The target is a beta-hydroxyacyl-ACP dehydratase from Verrucomicrobiota, an enzyme of fatty acid synthesis. Its binding site is a set of beta strands and their adjoining loops.

Target sequence: MDPVSLGLPHRDPFVFVDRVVDLQPGESARGEKVFSPDDPMFRGHFPGDPLVPGVILTEALAQMAGIAGGGDGRRFLLSAIRSMKFPSGARPEQLVDLQARRTGAMGGLWMFDVSARVGETVVAEGQVVLNEVTA

Starting minibinder sequence: SSEMKQYAVTIEEAKEFLKQLAEVDEDFDKDVDIEALDPQEVKDALTDEFMFDAEVDKDGIVYVTVNLFN

Folding the sequences together gives this model.
């Protein structure tokens, strides 16, 4: 499933979900990302040792959470990042599995439990809070 | 302005949100009895956990204001 057709508003060069492989609307989503070794960020992070920045993994997970909460024209902005940990690293050309599951909602605030994996290895996990917006 | 968003929720909705946080966030204070919080304590908990600007009116309605930062 294509993220844009599922309502992801992000466009190049700031799209960090290649494919959605499972979607339960309003509840959960799972998807995939492979980072290109040619991405300019790897020239600086880090020279000779490319590593996906933790903050980029966090953005990928927030985009996945927005897809999970999407539907009926809902759009989101990132409101809070909580308890985000990076126990291992992701590198270019690795398949990064991205998961988001809604754990709560209050008004237009949506809380998601999120995780990213390379194989069975967790490379990011934590919680994000998204704020529903009308435009 | 479009940079601020306000939500009106009941005390019970706010408590449920805090319980949902407590279930997943290991940094949340597990000694807090969320059911026993009065409306002002609920408002304070939301502010402490999320840095939301929150107010409670005389009827126990919680108004949460979120500043959108980009």
């Amino acid at each position: 499933m294509d993220p844009v057709s599922l309502g992801l508003p992000h466009r190049d060069p700031f799209v960090f979900v290649d494919r959605v492989v499972d979607l339960q609307p309003g509840e959960s989503a799972r998807g995939e990302k492979v980072f290109s070794p040619d991405d300019p960020m790897f020239r600086g992070h880090f020279p000779g040792d490319p590593l996906v920045p933790g903050v980029i993994l966090t953005e990928a997970l927030a985009q996945m959470a927005g897809i999970a909460g999407g539907g009926d024209g809902r759009r989101f902005l990132l409101s809070a990042i909580r308890s985000m940990k990076f126990p291992s690293g992701a590198r270019p050309e690795q398949l990064v599995d991205l998961q988001a599951r809604r754990t709560g909602a209050m008004g237009g605030l949506w809380m998601f439990d999120v995780s990213a994996r390379v194989g069975e290895t967790v490379v990011a996990e934590g919680q994000v809070v998204l704020n529903e917006v009308t435009a | 302005s479009s940079e601020m968003k306000q939500y009106a929720v009941t005390i019970e909705e706010a408590k449920e949100f805090l319980k949902q946080l407590a279930e997943v966030d290991e940094d949340f204070d597990k000694d807090v009895d969320i059911e026993a919080l009065d409306p002002q304590e609920v408002k304070d908990a939301l502010t402490d956990e999320f840095m939301f600007d929150a107010e409670v009116d005389k009827d126990g309605i919680v108004y949460v204001t979120v500043n959108l930062f980009n």

The site combines nonpolar residues, including Met106, Leu109, Met111 and Val129, with polar ones such as Ser83 and Asn131 and the positively charged Arg75, Arg82 and Lys85. The binder has 70 residues, so below, every residue numbered up to 70 is the binder's and every higher one is the target's. All structures and effects on binding are computed estimates, not measurements. Each design modifies the working design, the best so far, which is initially the starting sequence.

## Design 1

Problem: Phe17 lies against Met106 and Met111, Gln20 hydrogen-bonds to the Ala105 backbone, Val24 touches Thr103 and Gln127, and Glu26 pairs with Lys85. Could p.Phe17His + p.Gln20Glu + p.Val24Thr + p.Glu26Ile give the binder a tighter hold?

Solution: No, a looser hold is predicted, and the mutations are dropped. The binder cannot be placed reliably. Making positions 17 and 24 more polar may weaken the first helix's contact face.

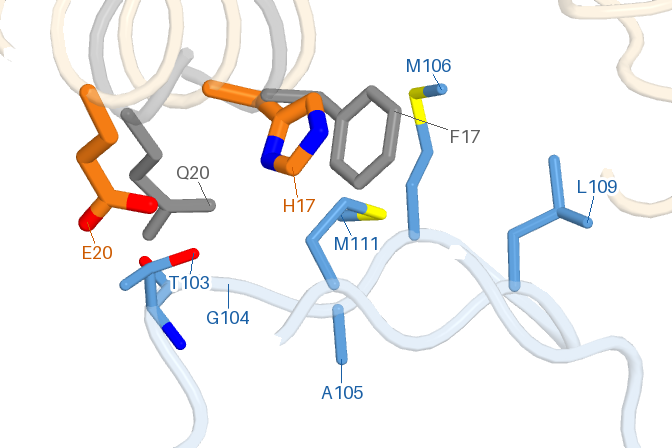
Mutations p.Phe17His + p.Gln20Glu near Thr103, Met106 and Met111, with old side chains gray, new ones orange and target residues blue. Each close-up shows one of several predicted models, with close polar atoms joined by dashes; some don't hold up in repeat predictions, and the text doesn't count them.

## Design 2

Problem: Gln20 rests on Thr103 and Gly104 while bonding to Ala105, and Asp27 grazes Ser83. Is binding gained or reduced with p.Gln20Arg + p.Asp27Glu?

Solution: Neither; predicted binding is about unchanged, and the working design stays. Arg20 keeps the packing without the hydrogen bond, Glu27 makes no lasting contact, and Phe17 gains Leu109. The bond to Ala105 appears dispensable.

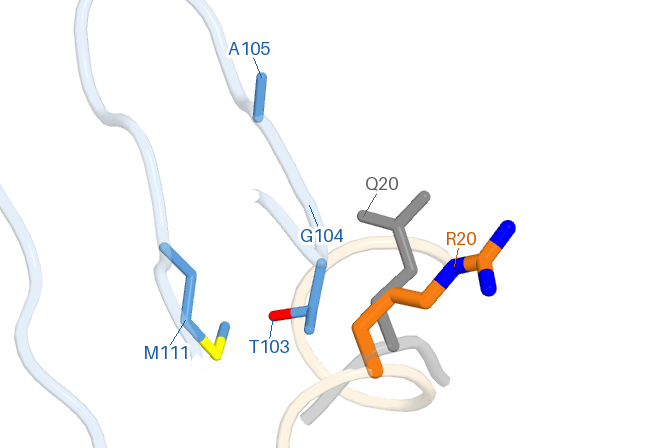
Mutation p.Gln20Arg beside target Thr103, Gly104 and Ala105.

## Design 3

Problem: Lys5, on the first strand, brushes Asn131 through Thr134. Glu49, on the second helix, holds Arg82 by a salt bridge and a backbone hydrogen bond. Could p.Lys5Glu + p.Glu49Lys cost the binder some grip?

Solution: Yes, the modelled grip loosens, and neither charge reversal is kept. The new contacts are uncertain, but Lys49 would plausibly repel Arg82.

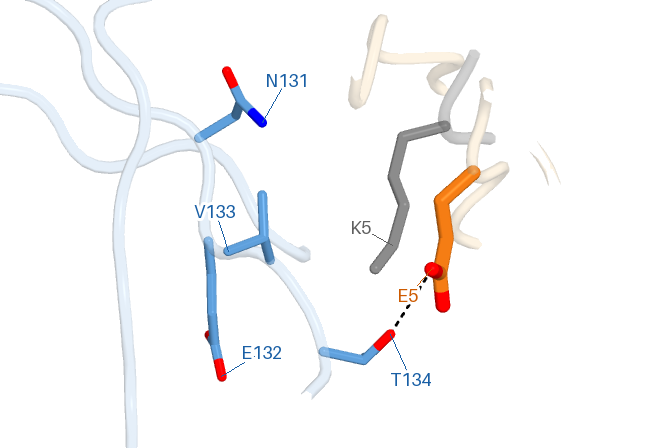
Mutation p.Lys5Glu beside target Asn131 through Thr134.

## Design 4

Problem: Leu21, on the first helix, sits against Arg82 and Met111, and Glu49 pairs with that arginine. Does the p.Leu21Lys + p.Glu49Asp variant bind more tightly than the working design?

Solution: No, less tightly by prediction, so it is set aside. No dependable complex emerges. Lysine probably brings unwelcome charge beside Arg82, and the shorter aspartate may reach it poorly.

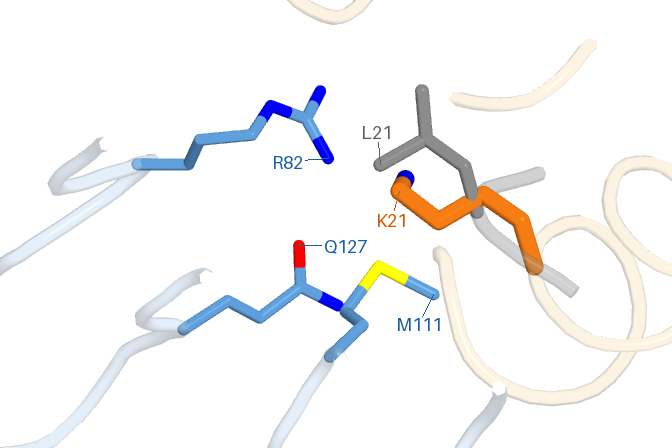
Mutation p.Leu21Lys near target Arg82, Met111 and Gln127.

## Design 5

Problem: Leu21 and Phe50 both meet Arg82, Phe50 also covers Val129, Phe52 touches Leu109, and Asp27 skims Ser83. Could p.Leu21Tyr + p.Asp27Glu + p.Phe50Leu + p.Phe52Leu tighten the hold?

Solution: No, the computed hold is looser, and the working design stands. The binder's placement is unclear. Two leucines may cover less nonpolar surface than the rings they replace, while tyrosine may crowd position 21.

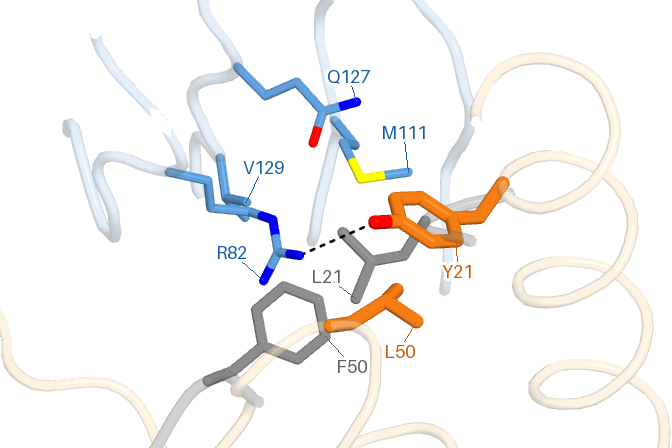
Mutations p.Leu21Tyr + p.Phe50Leu near target Arg82, Met111 and Val129.

## Design 6

Problem: Gln20 bonds to Ala105, and Leu68 leans on Leu77 and Asn131. Loop residues Met51 and Phe69 have no consistent target partner. Is binding gained or reduced with p.Gln20Asp + p.Met51Gly + p.Leu68Asp + p.Phe69Glu?

Solution: Gained, in the prediction, and this becomes the working design. Asp20 still rests on Thr103 and Gly104, while Asp68 and Glu69 only graze the target. Phe17 and Phe52 gain Val129 and Phe50 gains Met111, although the Tyr7–Asn131 hydrogen bond and Glu26–Lys85 salt bridge disappear. A flexible Gly51 might let the neighbouring rings settle better, but no mutation can be credited individually.

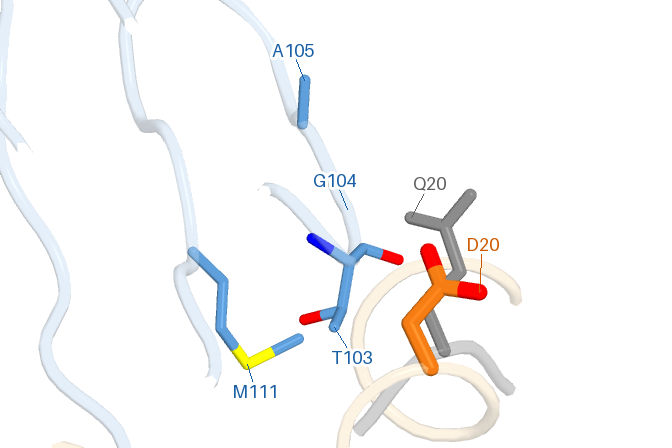
Mutation p.Gln20Asp beside target Thr103, Gly104 and Ala105.

## Design 7

Problem: Glu16 has no regular target contact, and Asn67, on the third strand, bonds through its backbone to Asn131. Could p.Glu16Gln + p.Asn67Pro cost the binder some grip?

Solution: No, the predicted grip tightens, and both mutations carry forward. Gln16 stays out of contact and Pro67 keeps the backbone bond. Tyr7 regains its bond to Asn131, and Phe52 trades Val129 for Met106. Proline may stiffen the strand in a useful shape, though the charge removed at 16 could also matter.

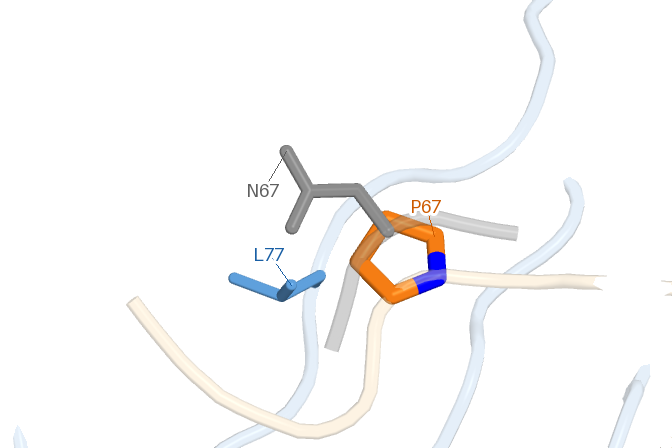
Mutation p.Asn67Pro near target Leu77.

## Design 8

Problem: Val9 touches Met106, Asp27 now pairs with Lys85, Glu49 pairs with Arg82, and Glu69 brushes Val133. Does the p.Val9Thr + p.Asp27Ser + p.Glu49Tyr + p.Glu69Gln variant bind more tightly than the working design?

Solution: No, it is expected to bind far less tightly and is discarded. Thr9 still touches Met106, Ser27 bonds to Ser83, Tyr49 lies on Arg82 with its backbone bond intact, and Gln69 makes only glancing contacts. Both salt bridges go, as do hydrogen bonds from Lys5 and Tyr7. Removing three acids together probably suits this positively charged site poorly.

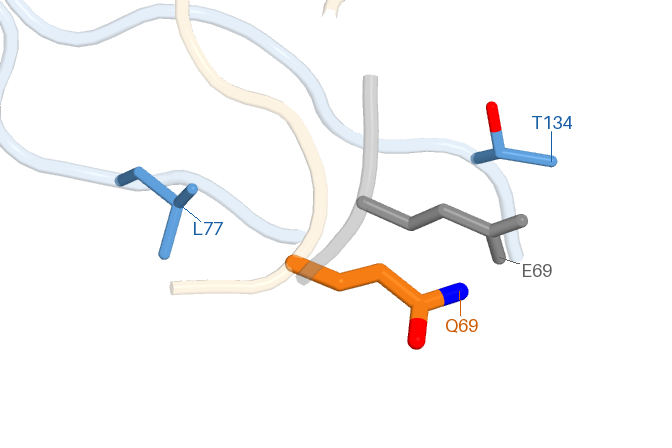
Mutation p.Glu69Gln near target Leu77 and Thr134.

## Design 9

Problem: Leu21 contacts Arg82 and Met111, while Glu69 just reaches Val133. Could p.Leu21Tyr + p.Glu69Phe give a tighter hold?

Solution: No, the modelled hold is looser, and neither is retained. Tyr21 keeps leucine's partners, adds Gln127 and hydrogen-bonds to Arg82, and Phe69 settles on Leu77. However, Asp25 loses its salt bridge to Arg82. The added contacts may come at the price of a more valuable one.

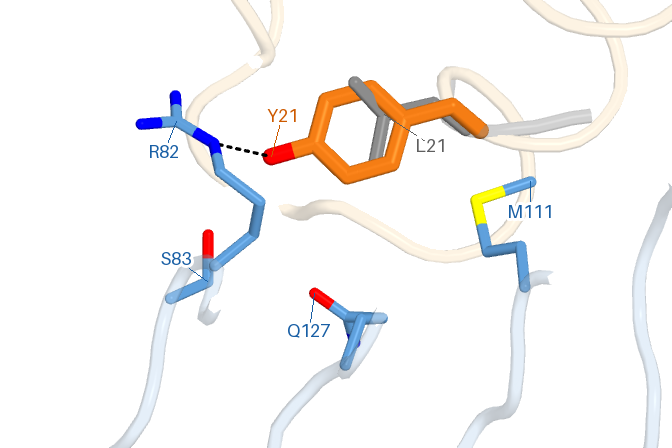
Mutation p.Leu21Tyr among target Arg82, Ser83, Met111 and Gln127.

## Design 10

Problem: Asp20 rests on Thr103 and Gly104, Asp25 and Glu49 pair with Arg82, and Asp27 pairs with Lys85. Is binding gained or reduced with p.Asp20Thr + p.Asp25Thr + p.Asp27Met + p.Glu49Tyr?

Solution: Predicted binding is greatly reduced, and the working design stays. There is no trustworthy arrangement to inspect, but stripping Arg82 and Lys85 of their acidic partners is a likely cause.

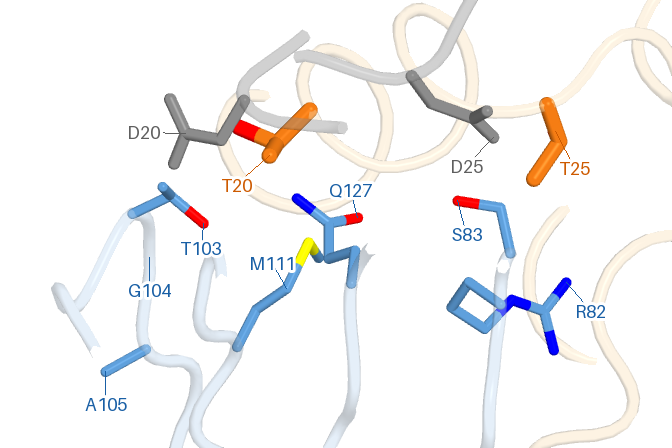
Mutations p.Asp20Thr + p.Asp25Thr near target Arg82, Ser83 and Thr103.

## Design 11

Problem: Tyr7 lies along Gly107 through Leu109 and bonds to Asn131. Val9 touches Met106, Val24 meets Thr103 and Gln127, and Phe28 grazes Arg82. Could p.Tyr7Arg + p.Val9Thr + p.Val24Ile + p.Phe28His cost the binder some grip?

Solution: Yes, the computed grip loosens sharply, and the set is rejected. The contacts cannot be read with confidence. Arginine and threonine may make the first strand too polar for the surface around Met106 and Leu109.

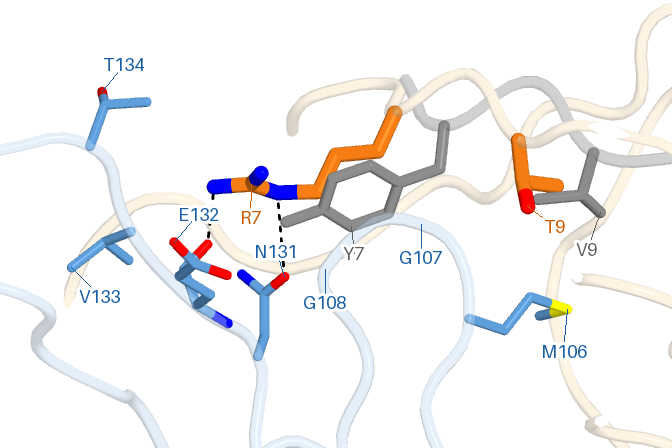
Mutations p.Tyr7Arg + p.Val9Thr near target Met106, Gly108 and Asn131.

## Design 12

Problem: Asp20 touches Thr103, Asp25 and Glu49 hold Arg82, and Asp68 now hydrogen-bonds to Thr134. Does the p.Asp20Gln + p.Asp25Val + p.Glu49Tyr + p.Asp68Leu variant bind more tightly than the working design?

Solution: No, far less tightly by prediction, so it is dropped. Its position on the target is unresolved. Four acids are again removed, and the replacements can neither balance Arg82 nor offer Thr134 a side-chain hydrogen bond, which may explain the loss.

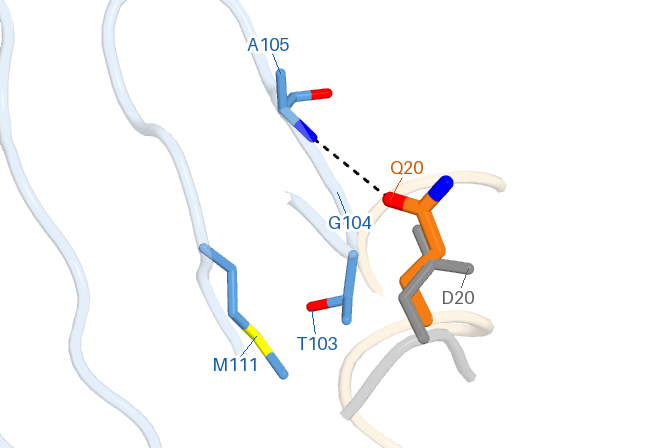
Mutation p.Asp20Gln beside target Thr103, Gly104 and Ala105.

## Design 13

Problem: Leu21, Glu49 and Phe50 all contact Arg82, Phe50 also covers Met111 and Val129, and Pro67 bonds to Asn131. Could p.Leu21Lys + p.Glu49Arg + p.Phe50Arg + p.Pro67Asn tighten the hold?

Solution: No, a much looser hold is predicted, and nothing carries forward. No convincing complex forms. Three new positive charges around Arg82 probably repel it while sacrificing nonpolar packing.

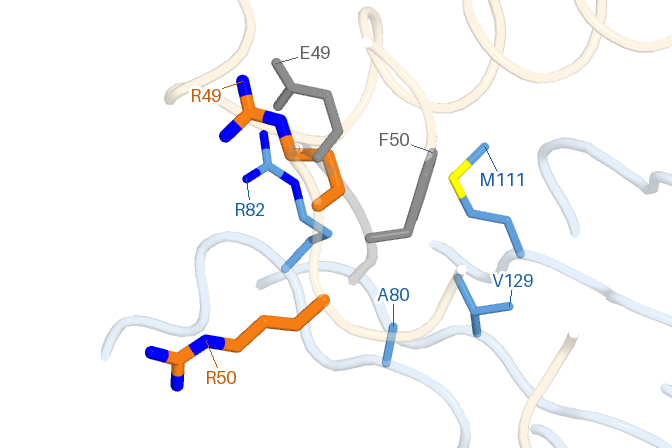
Mutations p.Phe50Arg + p.Glu49Arg, overlaid on the earlier design's pose, near target Ala80, Arg82, Met111 and Val129.

## Design 14

Problem: Glu13 skims Met106, Leu46 rests on it, Phe52 covers Met106 and Leu109, and Glu49 pairs with Arg82. Is binding gained or reduced with p.Glu13Ala + p.Leu46Ile + p.Glu49Arg + p.Phe52Leu?

Solution: Modelled binding is strongly reduced, and the working design stands. The geometry is uncertain, but Arg49 would face a like charge, and the smaller Leu52 may leave nonpolar surface uncovered.

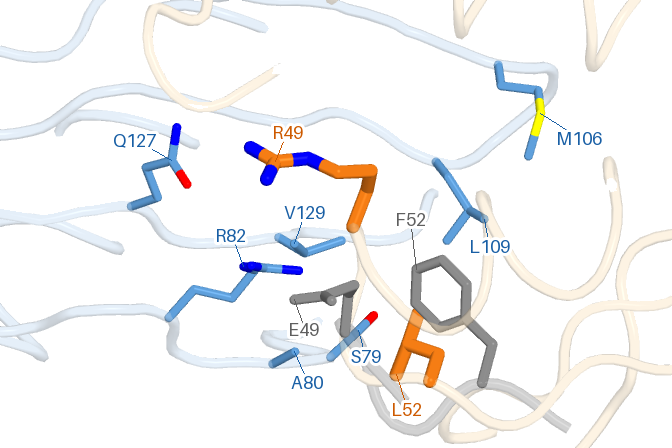
Mutations p.Phe52Leu + p.Glu49Arg near target Arg82, Met106 and Leu109.

## Design 15

Problem: Tyr7 bonds to Asn131, Glu26 brushes Lys85, Glu49 pairs with Arg82, and Phe52 lies on Met106 and Leu109. Could p.Tyr7Phe + p.Glu26Lys + p.Glu49Leu + p.Phe52Trp cost the binder some grip?

Solution: No, the predicted grip tightens, and all four join the working design. Trp52 keeps the old contacts, adds Val129 and hydrogen-bonds to Ser79. Leu49 lies against Arg82 and preserves the backbone bond. Phe7 touches Gly108, Leu109 and Glu132, while Lys26 only grazes Glu125. Tryptophan's larger ring and its NH group plausibly help, though their effect is not isolated. In this combination, neither the salt bridge at 49 nor the hydroxyl at 7 is required.

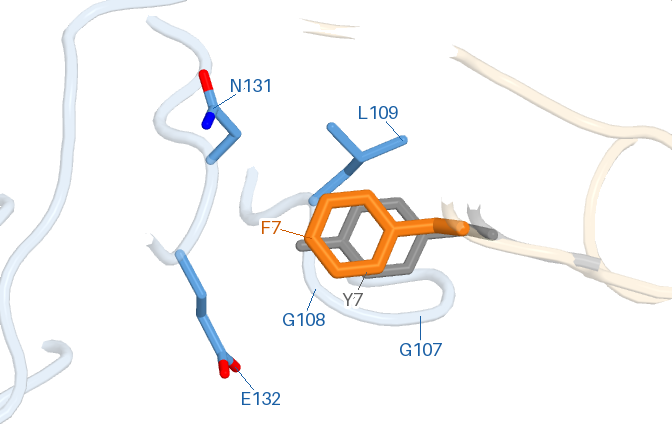
Mutation p.Tyr7Phe near target Gly108, Leu109, Asn131 and Glu132.

## Design 16

Problem: Leu21 touches Arg82 and Met111, while loop residue Asp25 pairs with Arg82 and bonds to Ser83. Does the p.Leu21Met + p.Asp25Leu variant bind more tightly than the working design?

Solution: No, it is computed to bind far less tightly and is discarded. Met21 retains only Met111. Leu25 touches Arg82 and Gln127 but makes neither polar bond, and Phe17, Asp20 and Val24 each lose a contact. This suggests that the original pair helps seat the whole first helix.

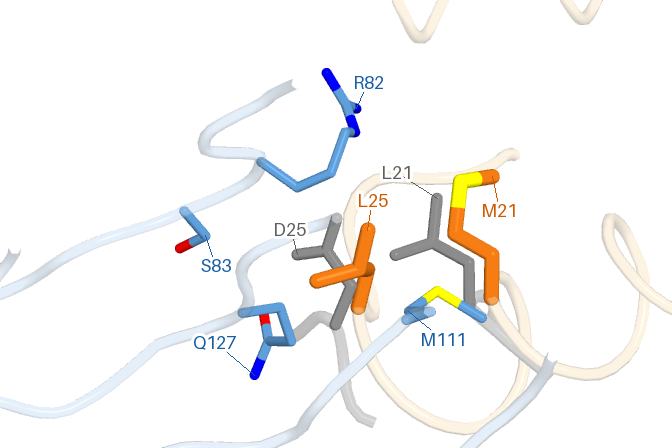
Mutations p.Asp25Leu + p.Leu21Met among target Arg82, Ser83, Met111 and Gln127.

## Design 17

Problem: Phe17 spans Gly104 through Met106, Met111 and Val129. Asp20 touches Thr103, Asp25 holds Arg82, and Phe50 meets Ala80, Arg82 and Val129. Could p.Phe17Val + p.Asp20Val + p.Asp25Gln + p.Phe50Tyr give a tighter hold?

Solution: No, the expected hold is much looser, and the set is dropped. The binder has no reliable placement. Valine is probably too small to replace Phe17, and glutamine lacks the charge that suits Arg82.

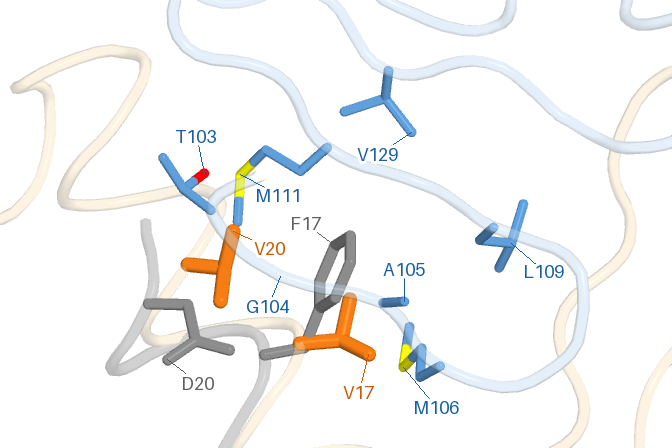
Mutations p.Phe17Val + p.Asp20Val, overlaid on the earlier design's pose, near target Thr103, Met106 and Met111.

## Design 18

Problem: Ile11, in the first helix, and Gly60, in the third strand, make no sustained target contact. Is binding gained or reduced with p.Ile11Leu + p.Gly60Asp?

Solution: Neither; predicted binding is about the same, and the working design is kept. Leu11 and Asp60 also stay off the interface, which probably explains the tolerance.

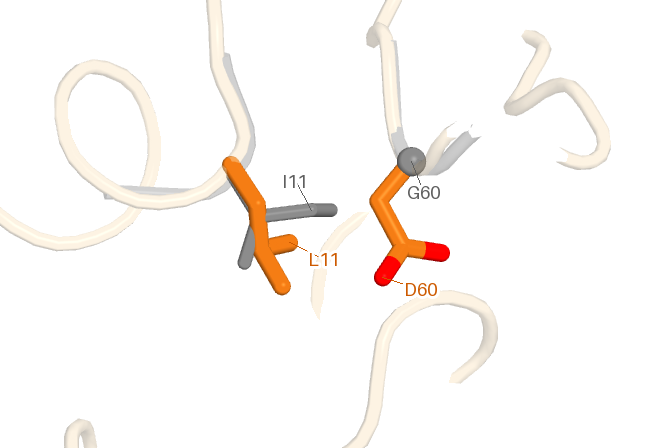
Mutations p.Ile11Leu + p.Gly60Asp, with no target residue close enough to draw.

## Design 19

Problem: Phe17 covers the patch around Met111, Asp25 and Asp27 pair with Arg82 and Lys85 respectively, and Leu49 lies against Arg82. Could p.Phe17Asn + p.Asp25Ser + p.Asp27Pro + p.Leu49Arg cost the binder some grip?

Solution: Yes, the modelled grip loosens greatly, and none is kept. The bound arrangement is unclear. Losing a central ring and two acids while placing positive charge beside Arg82 probably harms both packing and charge pairing.

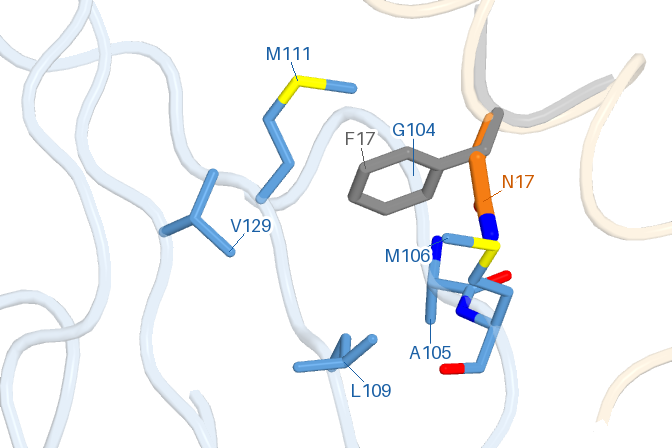
Mutation p.Phe17Asn, overlaid on the earlier design's pose, near target Met106, Met111 and Val129.

## What the target favors

The best overall is design 15, which includes the mutations of designs 6 and 7. It is predicted to bind far better than the start, and its interface is modelled with confidence.

Final sequence: SSEMKQFAVTIEEAKQFLKDLAEVDKDFDKDVDIEALDPQEVKDALTDLFGWDAEVDKDGIVYVTVPDEN

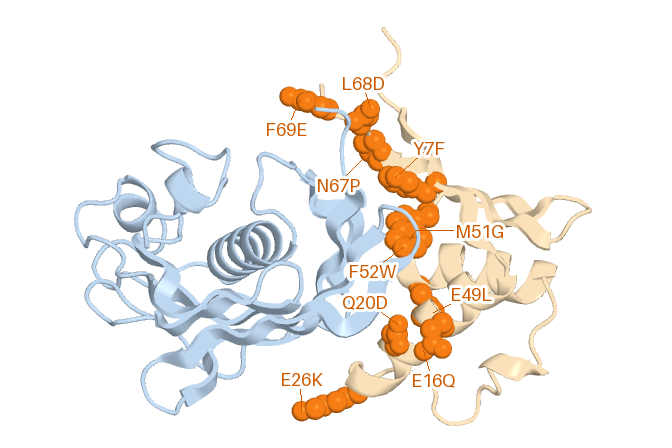
The final complex, with the target pale blue, the binder pale orange and side chains that differ from the start as orange spheres.

Because the mutations come in groups, preferences at single positions are inferences. The predictions favor broad nonpolar coverage of target Met106, Leu109, Met111 and Val129. Aromatic rings at binder positions 7, 17, 50 and 52 provide it, with tryptophan at 52 also reaching Ser79. Val9, Leu21, Val24 and Leu46 pack around them.

Beside that patch, the predictions favor acids facing positive charges: Asp25 with Arg82, Asp27 with Lys85 and, in the final complex, Glu69 with Arg75. Pro67 and Asp68 secure the binder's tail through hydrogen bonds to Asn131 and Thr134. Position 49 accepts glutamate or leucine, both keeping the backbone bond to Arg82.

The predictions argue against positive side chains around Arg82 at positions 21, 49 or 50, and against smaller or more polar replacements for Phe17 and Phe50. They also favor leaving Leu21 and Asp25 in place, since every design that changes either is predicted to bind less well.